Designing a minibinder against a carbohydrate sulfotransferase

A tyrosine on one helix of the target, a vertebrate carbohydrate sulfotransferase, offers its ring to both aromatic and acidic side chains of a 93-residue minibinder. Around it lie charged residues and a partly nonpolar loop. The binder covers this site mainly with its second helix, flanked by its first. All structures and outcomes here are computed predictions, and none has been measured.

Target sequence: MVSRIYVEDKHKVLYCEVPKAGCSNWKRILMVLNGLAPSAYNISHDAVHYGKHLRKLDSFDLKGIHTRLNTYTKAVFVRDPMERLVSAFRDKFEHPNSYYHPVFGKAIIKKYRPNACEKAFNNGSGVKFKEFVHYLLDSHRPVGMDIHWEKVSKLCYPCLINYDFVGKFETLEEDANYFLQLIGAPKELKFPNFKDRHSSDERTSAQVVRQYLKDLTRTERQLIYDFYHLDYLMFNYTTPCFCIN

Starting binder sequence: GEFKRMLDNLIEAYRKFLQQGGESREDRHDFIEFIKQNIEELFLEILMYGGVDEEEFEAMRRFIRELERRGKIDRDDLRRYLATLDFLEELQQ

Modelled complex:
Amino acid sequence: MVSRIYVEDKHKVLYCEVPKAGCSNWKRILMVLNGLAPSAYNISHDAVHYGKHLRKLDSFDLKGIHTRLNTYTKAVFVRDPMERLVSAFRDKFEHPNSYYHPVFGKAIIKKYRPNACEKAFNNGSGVKFKEFVHYLLDSHRPVGMDIHWEKVSKLCYPCLINYDFVGKFETLEEDANYFLQLIGAPKELKFPNFKDRHSSDERTSAQVVRQYLKDLTRTERQLIYDFYHLDYLMFNYTTPCFCIN
Amino acid sequence: GEFKRMLDNLIEAYRKFLQQGGESREDRHDFIEFIKQNIEELFLEILMYGGVDEEEFEAMRRFIRELERRGKIDRDDLRRYLATLDFLEELQQ
Repeated sequence: MVSRIYVEDKHKVLYCEVPKAGCSNWKRILMVLNGLAPSAYNISHDAVHYGKHLRKLDSFDLKGIHTRLNTYTKAVFVRDPMERLVSAFRDKFEHPNSYYHPVFGKAIIKKYRPNACEKAFNNGSGVKFKEFVHYLLDSHRPVGMDIHWEKVSKLCYPCLINYDFVGKFETLEEDANYFLQLIGAPKELKFPNFKDRHSSDERTSAQVVRQYLKDLTRTERQLIYDFYHLDYLMFNYTTPCFCIN
Repeated sequence: GEFKRMLDNLIEAYRKFLQQGGESREDRHDFIEFIKQNIEELFLEILMYGGVDEEEFEAMRRFIRELERRGKIDRDDLRRYLATLDFLEELQQ
């Protein structure tokens, strides 16, 4: 439960990390707030993701966890669930990847592609979005769940943790800068405008999402909504328009 | 049961990763996050449904110890996960 919550003790902030919703830049901000770097622009992608500079809530004893949950400002930044799903698929399956293709891709093709030949199993490349959706919706999915497409309601437990601030990726810079004001961050500290995606990719917009949804039946689209329905409700996102047809 | 299926899937994903994966730092990081997420899912499975036998608990302990030996989790993670399993095994009884 608390393994995804980063702690910043100087400004008394708890931040729950949600993949594909701006978490890289948030970790940069937390490093600056905690005095680990002078500026978010001085922190490399590798330092953010692979350095062990930030503490998580599960590294504290029970008293330390309880005190922080009850007294710190608790923030989560979320994204339209369908946009987050498509962004994750593009990131992990539509670029060469020596982990997701052999580990997830082979298993997905094996289970969900009718008449898949042995060559399709060899490298796990070429997973179609529809096949990935079948994997997502299967309660007996192969491999396991991955944080990049898991429900935010299970990543951050908003039913149990009373978040003081819910920001949205769609207005990330504005919401983040407002939050920095609320916690008393230095006035010169602004949320960085780095792009944390493959340099050749377009941002996953509503228009991009619509192209991926064209490959799905109406039933499949509805089942994705049902899978993420708590995320839509709890974070006040509008129901997808594909239900009109 | 479902615990056994989930554990076997996780161990298989680990073996595939060791054989074929991990060329980039991002992939290695994502794999470690995947492992930790699914260990927590296994803990939740035990807590919610029980029905995990002694052999299955030991298989999960062996896997967690293997992760630490291979540098996929650190010693603090190892201690925490093994203590959690001990607690869940006692609670199930």

Each round mutates the incumbent, meaning the best binder so far, and compares the variant with it. The starting design is the first incumbent.

Round 1. True or false: Asp30Ile strengthens predicted binding to the target.

Result: False; predicted binding gets far weaker. Asp30, on the binder's second helix, forms a salt bridge with target Lys92 and nestles among target Tyr99, Tyr100 and His148. Isoleucine cannot pair with the lysine, which may be why the variant has no reliable placement on the target. Asp30 stays.

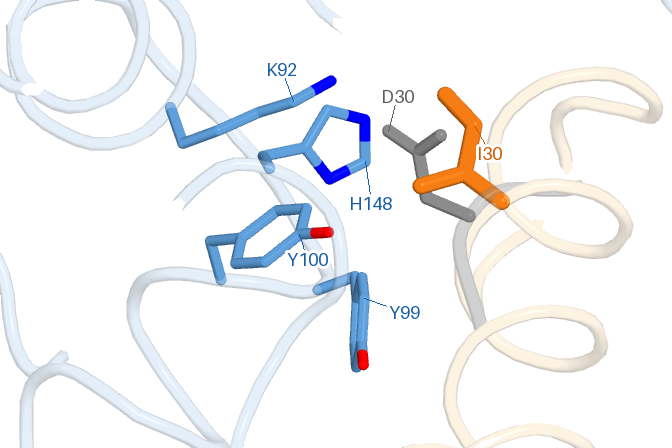
Asp30Ile is overlaid on the incumbent's pose, with the old side chain gray, the new one orange, and target Lys92, Tyr99, Tyr100 and His148 blue. The close-ups each come from a single predicted structure, whose polar contacts are dashed; the text follows the consensus of the predictions, so the two can differ.

Round 2. Claim: the Ser24Ala variant is a better predicted binder than the incumbent. Agree or disagree?

Result: Disagree; it is predicted to bind far worse. Binder Ser24, in the loop before the second helix, has no lasting target contact, so contacts do not explain why the variant's pose becomes uncertain. Serine may help cap that helix, and it is kept.

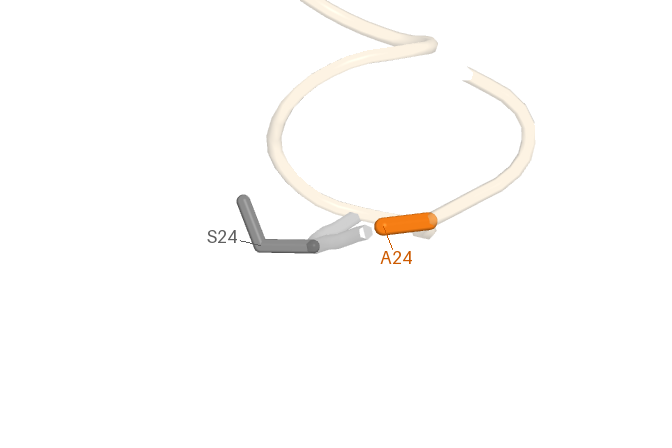
Ser24Ala is overlaid on the incumbent's pose, with no target residue near enough to draw.

Round 3. Is predicted binding worse or better with Asp30Leu?

Result: Far worse. Leucine branches farther from the backbone than isoleucine and generally suits helices better, yet it too yields no trustworthy pose. Together the substitutions suggest that the space beside target Lys92 calls for a small, negatively charged side chain. The incumbent stands.

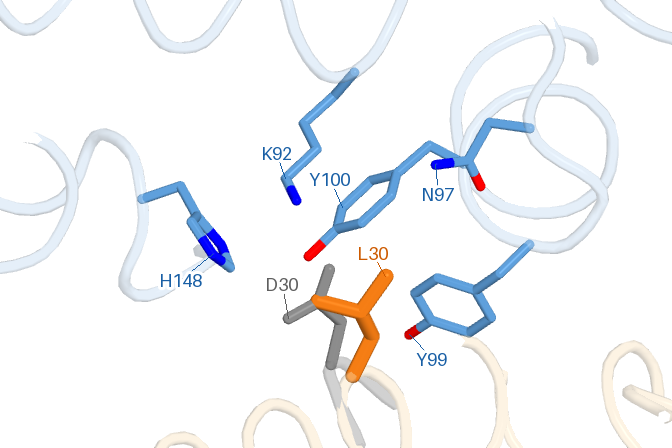
Asp30Leu is shown with target Lys92, Asn97, Tyr99, Tyr100 and His148.

Round 4. Does combining Phe17Trp with Asp27Trp hurt predicted binding?

Result: Yes, it hurts predicted binding badly. Binder Phe17, on the first helix, and Asp27, on the second, both lean against target Tyr99, and Asp27 also hydrogen bonds to target Asn97 and Ser98. The variant cannot be placed with confidence and is dropped. Tryptophan may overcrowd this corner, though neither mutation can be blamed alone.

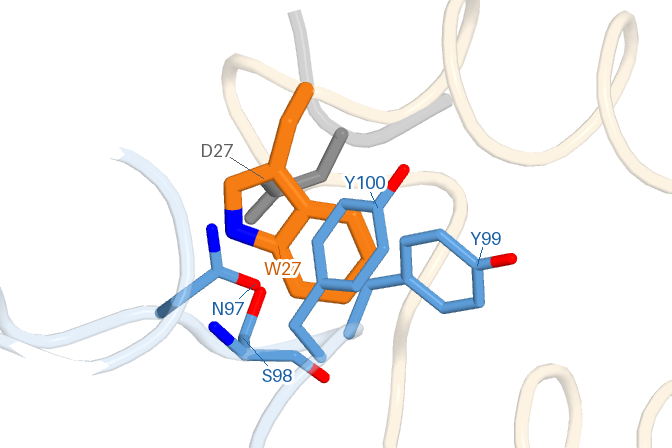
Asp27Trp is overlaid on the incumbent's pose beside target Asn97, Ser98, Tyr99 and Tyr100.

Round 5. Were the binder to carry Lys16Ile, how would it be expected to fare relative to the incumbent?

Result: Likely far better. Lys16, on the binder's first helix, only grazes target Pro102 and Val103, whereas isoleucine settles against both. A compact hydrocarbon probably covers this nonpolar patch better than a flexible, charged chain does. The Lys16Ile variant becomes the incumbent.

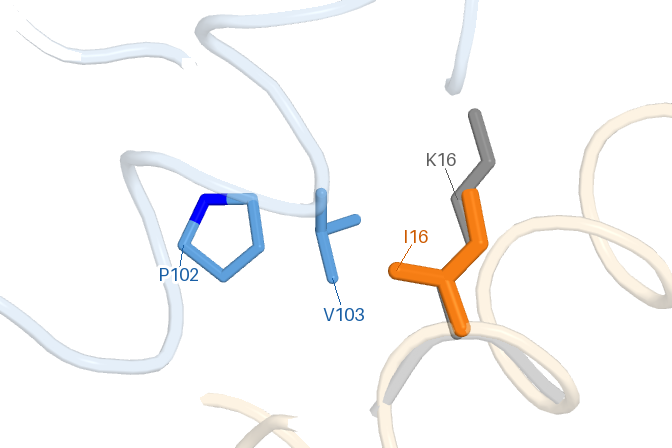
Lys16Ile is shown with target Pro102 and Val103.

Round 6. Tag the predicted binding of the Phe34Leu variant with one of: better, worse, tie.

Result: Worse, by a wide margin. Phe34, on the binder's second helix, rests against target Phe104, Val143, Gly144 and Met145. With leucine, no dependable pose emerges. Nonpolar character alone seems insufficient, and the hollow may need the breadth of an aromatic ring. Phe34 stays.

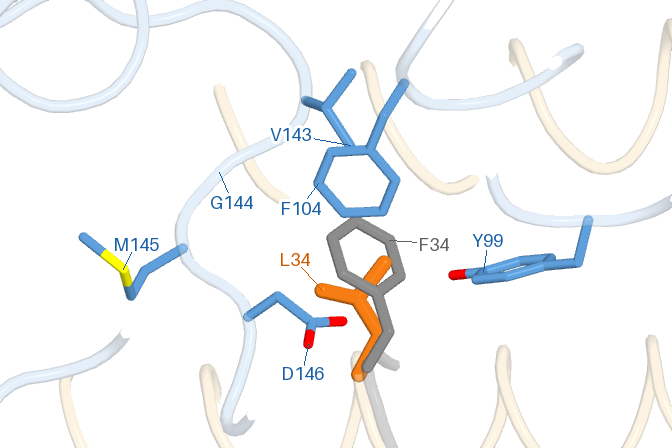
Phe34Leu is shown with target Tyr99, Phe104 and Val143 through Asp146.

Round 7. True or false: Glu40Ser strengthens predicted binding.

Result: False; predicted binding is essentially unchanged. Glu40, on the binder's second helix, hydrogen bonds to target Ser3, while serine makes no persistent contact. That bond apparently adds little, perhaps because water can replace it. The incumbent keeps Glu40.

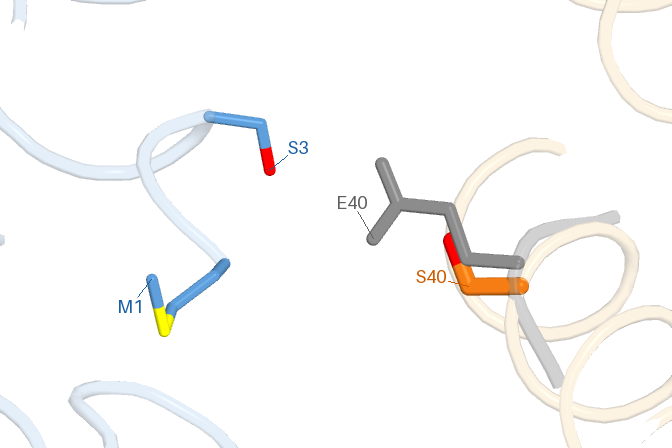
Glu40Ser is shown with target Met1 and Ser3.

Round 8. Claim: the variant with His29Ile and Asn38Ser is a better predicted binder than the incumbent. Agree or disagree?

Result: Disagree; it is predicted to bind far worse. Both positions lie on the binder's second helix. Ile29 keeps histidine's contact with target Tyr50 but loses its hydrogen bond to the backbone of target His49. The shorter Ser38 gives up asparagine's bond to the backbone of target Met145. Either loss could loosen the helix's hold, and neither mutation is kept.

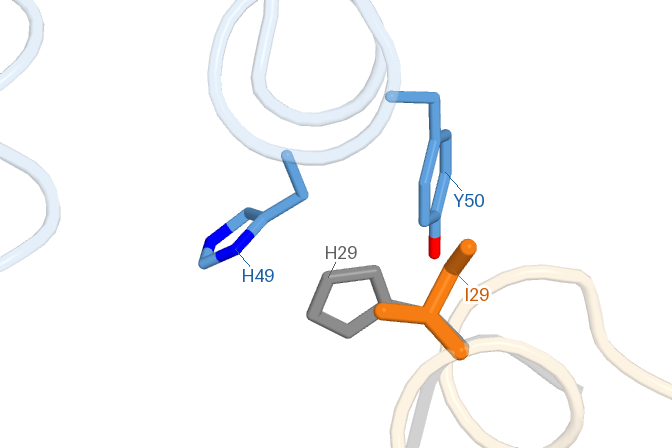
His29Ile is shown with target His49 and Tyr50.

Round 9. Is predicted binding worse or better with Glu26Leu and Glu33Arg together?

Result: Worse. On the binder's second helix, Leu26 touches target His49 and escapes the like charge of target Asp91, but forfeits glutamate's salt bridge with target Lys92. Binder Arg33 stays against target Ile147 and trades bridges with target Arg4 and Lys56 for a pairing with target Glu17, close to the positive target Lys27. Acids seem better matched to these basic surroundings, though the mutations are not tested separately. The incumbent stands.

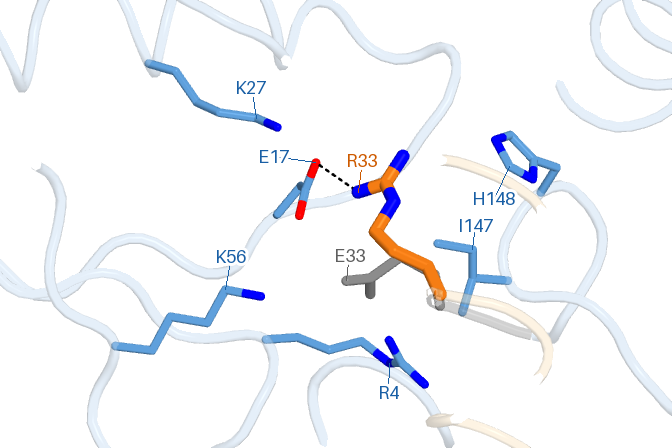
Glu33Arg is shown with target Arg4, Glu17, Lys27, Lys56, Ile147 and His148.

Round 10. Does pairing Glu26Arg with Phe34Ser hurt predicted binding?

Result: Yes, it hurts predicted binding severely. Binder Arg26 reverses glutamate's situation, pairing with target Asp91 while facing the like charge of target Lys92. Binder Ser34 merely brushes the hollow that phenylalanine fills. Elsewhere, binder Asp30 loses touch with target Tyr99, and binder Asp77 and Arg80 approach target Asp58. Round 6 makes the missing ring a plausible cause, but Arg26 may contribute. Both mutations are dropped.

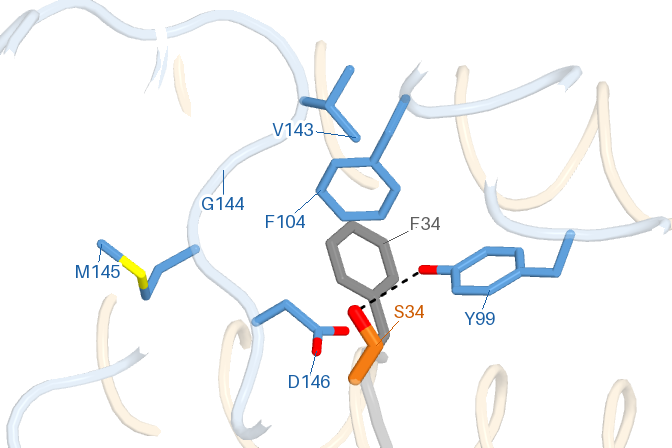
Phe34Ser is shown with target Tyr99, Phe104 and Val143 through Asp146.

Round 11. Were the binder to carry Ile16Phe, how would it be expected to fare relative to the incumbent?

Result: Likely far worse. Isoleucine lies snugly on target Pro102 and Val103, but phenylalanine only skims Val103. The hydrogen bond from binder Gln20 to target Lys106 also disappears. Since both side chains are nonpolar, shape probably decides the fit on this patch. Ile16 stays.

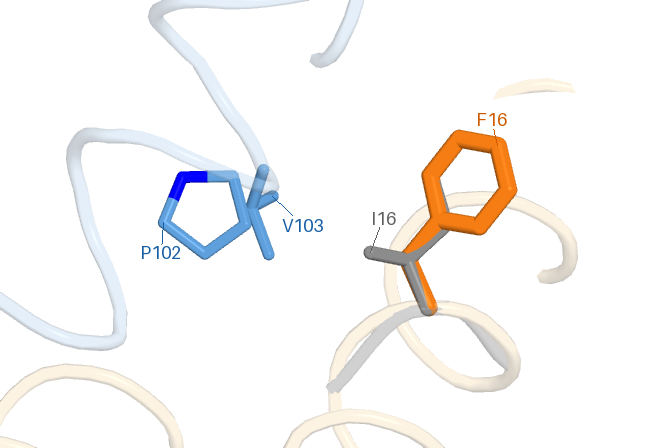
Ile16Phe is shown with target Pro102 and Val103.

Round 12. Tag the predicted binding of the variant carrying Arg5Gln and Glu41Leu with one of: better, worse, tie.

Result: Worse. Arg5, on the binder's first helix, lies against target His140 and hydrogen bonds to the backbone there and at target Arg141, all of which glutamine gives up. On the second helix, binder Leu41 meets target Met145 and avoids the like charge of target Glu150, but loses the salt bridge with target Lys154. The lost polar contacts seem to outweigh the new packing, and the incumbent stands.

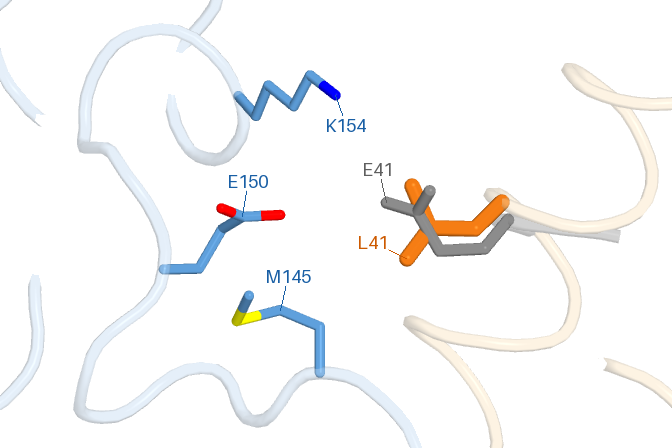
Glu41Leu is shown with target Met145, Glu150 and Lys154.

Round 13. True or false: Gln37Arg together with Asn38Gln strengthens predicted binding.

Result: False; predicted binding gets weaker. On the binder's second helix, Arg37 still touches target Ile147, shifts its hydrogen bond from that residue's backbone to the backbone of target Lys154, and pairs with target Glu150. Binder Gln38 preserves the bond to target Met145. However, binder Glu33 parts from target Lys56 and Ile147, and binder Phe34 from target Met145. The longer side chains may gain contacts at their neighbors' expense. Neither is kept.

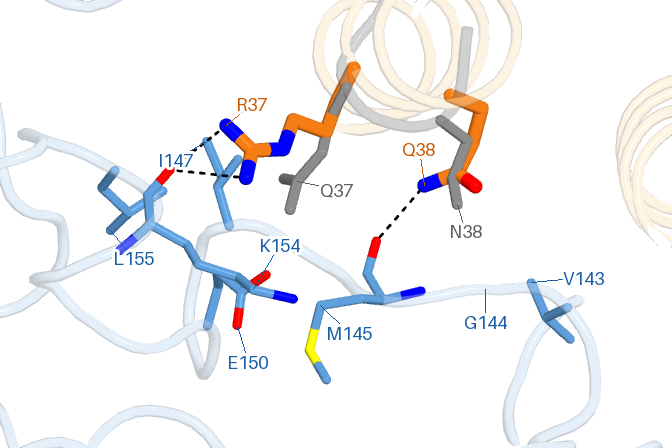
Gln37Arg and Asn38Gln are shown with target residues including Met145, Ile147, Glu150 and Lys154.

Round 14. Claim: the variant with Glu23Val and Asp27Glu is a better predicted binder than the incumbent. Agree or disagree?

Result: Agree, it is predicted to bind better. In the binder's loop, Val23 has less contact with target Ser98 than glutamate does. Binder Asp27 hydrogen bonds to Ser98 and touches target Tyr99, while the longer Glu27 lies along target Asn97, Ser98 and Tyr99 and bonds to the Ser98 backbone. Extra reach with the same charge may help, though the credit belongs to the pair. The gain comes despite losing the bond from binder Gln20 to target Lys106. Both mutations join Ile16 in the new incumbent.

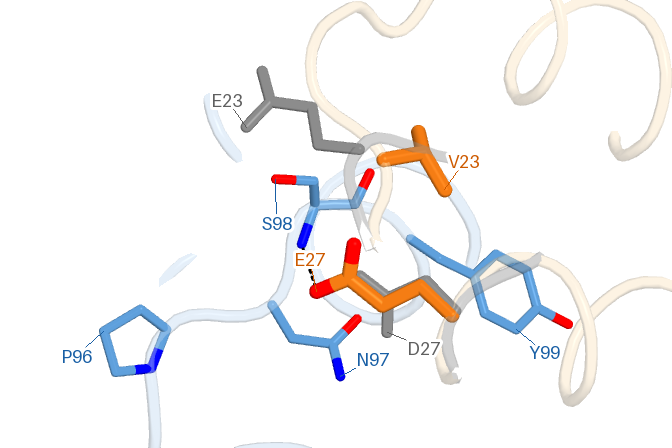
Asp27Glu and Glu23Val are shown with target Pro96, Asn97, Ser98 and Tyr99.

Round 15. Is predicted binding worse or better with Leu44Lys?

Result: Neither; it is about the same. Leu44, on the binder's second helix, has no stable partner on the target. Lysine reaches target Tyr157 with a hydrogen bond, but binder Glu41 loses its salt bridge with target Lys154. The changes may cancel, and Leu44 stays.

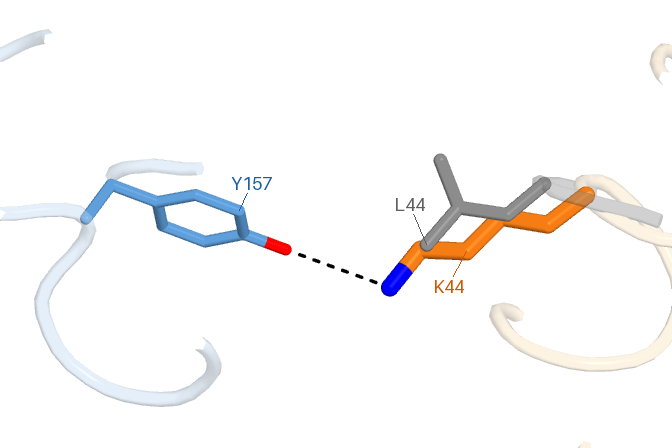
Leu44Lys is shown with target Tyr157.

Round 16. Does Phe31Tyr hurt predicted binding?

Result: No, predicted binding is essentially unchanged. Either ring, projecting from the binder's second helix, rests against target Tyr99, and the added hydroxyl finds no target partner. A new contact between binder Gln37 and target Met145 brings no evident benefit. The incumbent keeps Phe31.

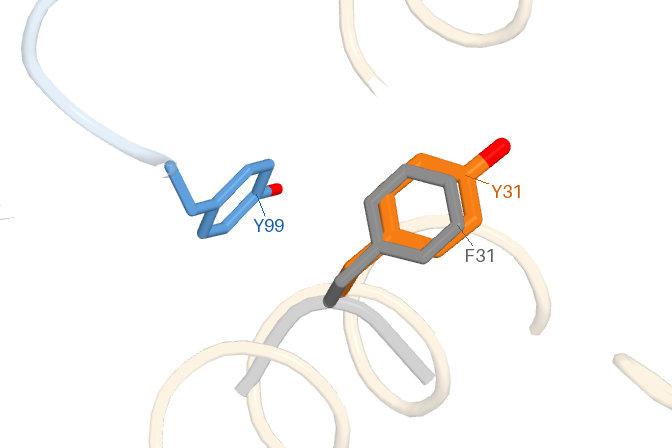
Phe31Tyr is shown with target Tyr99.

Round 17. Were the binder to carry Phe31Trp and Arg80Gln, how would it be expected to fare relative to the incumbent?

Result: Likely worse. Binder Trp31 maintains contact with target Tyr99, and binder Gln37 gains contact with target Met145 and Asp146. On the binder's fourth helix, however, neutral Gln80 loses arginine's salt bridge with target Asp58. The missing charge, the bulkier ring or both could be responsible. The incumbent stands.

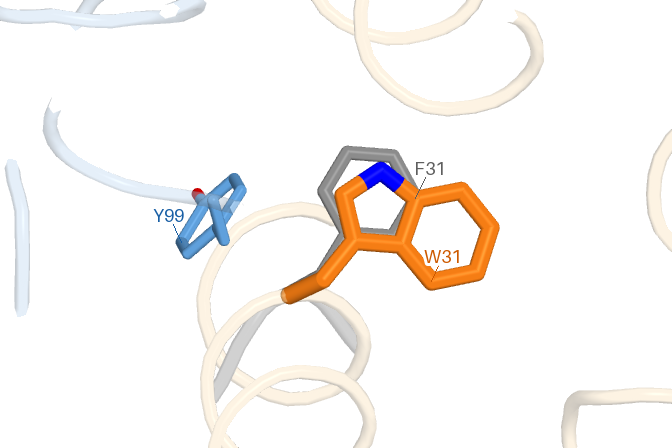
Phe31Trp is shown with target Tyr99.

Round 18. Tag the predicted binding of the variant carrying Glu27Ile and Arg80Glu with one of: better, worse, tie.

Result: Far worse. No convincing pose emerges, so any explanation rests on the old contacts. Binder Ile27 cannot reproduce glutamate's hydrogen bond to the backbone of target Ser98, and binder Glu80 would bring a like charge to target Asp58. Either could matter, and both are dropped.

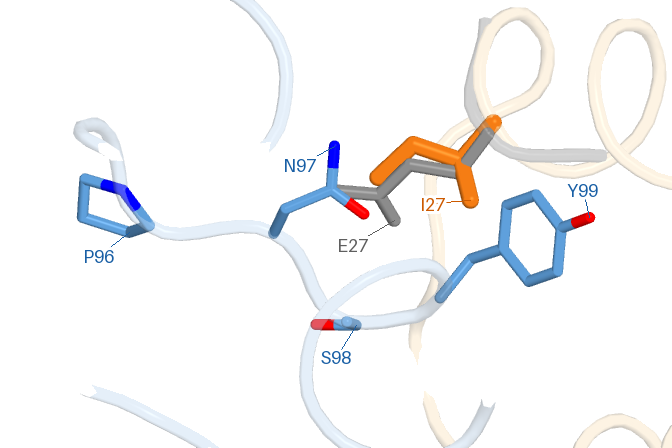
Glu27Ile is overlaid on the incumbent's pose beside target Pro96, Asn97, Ser98 and Tyr99.

The best design overall carries Lys16Ile, Glu23Val and Asp27Glu. It is predicted to bind far better than the starting design, and its interface is modelled with confidence.

Final binder sequence: GEFKRMLDNLIEAYRIFLQQGGVSREERHDFIEFIKQNIEELFLEILMYGGVDEEEFEAMRRFIRELERRGKIDRDDLRRYLATLDFLEELQQ

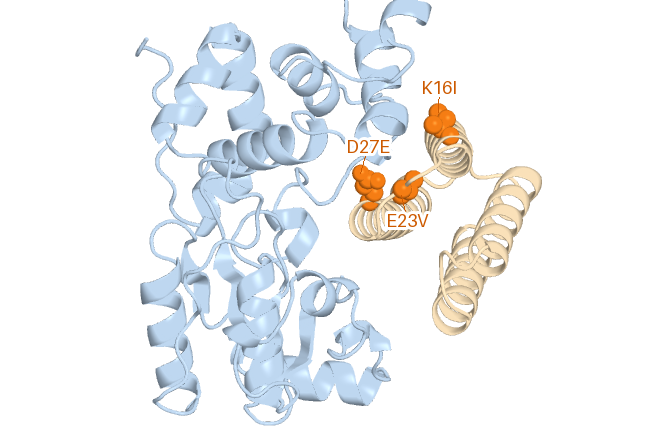
The final complex is shown with the target pale blue, the binder pale orange, and the side chains changed by Lys16Ile, Glu23Val and Asp27Glu as orange spheres.

Against this target, the predictions favor nonpolar side chains of particular shapes. These are isoleucine at binder position 16 against target Pro102 and Val103, and phenylalanine at 34 between target Phe104 and the loop from Val143 to Met145. Rings at binder positions 17 and 31 meet target Tyr99, with phenylalanine and tyrosine serving about equally at 31.

Among polar contacts, the clearest preference is for aspartate at binder position 30, beside target Lys92. Paired mutations give less direct support for glutamate at binder position 27 alongside valine at 23, acids at 26 and 33 facing the target's basic residues, and arginine at 80 opposite target Asp58. The same caution applies to binder Arg5, His29 and Asn38, which hydrogen bond to the target's backbone. Binder positions 40 and 44 appear more forgiving.

The predictions disfavor branched hydrocarbons at binder position 30, smaller side chains at 34, lysine or phenylalanine at 16, tryptophans at 17 and 27 together, and alanine in place of the loop's Ser24. They also weigh against lengthening binder positions 37 and 38 together, where new contacts come with the loss of established ones nearby.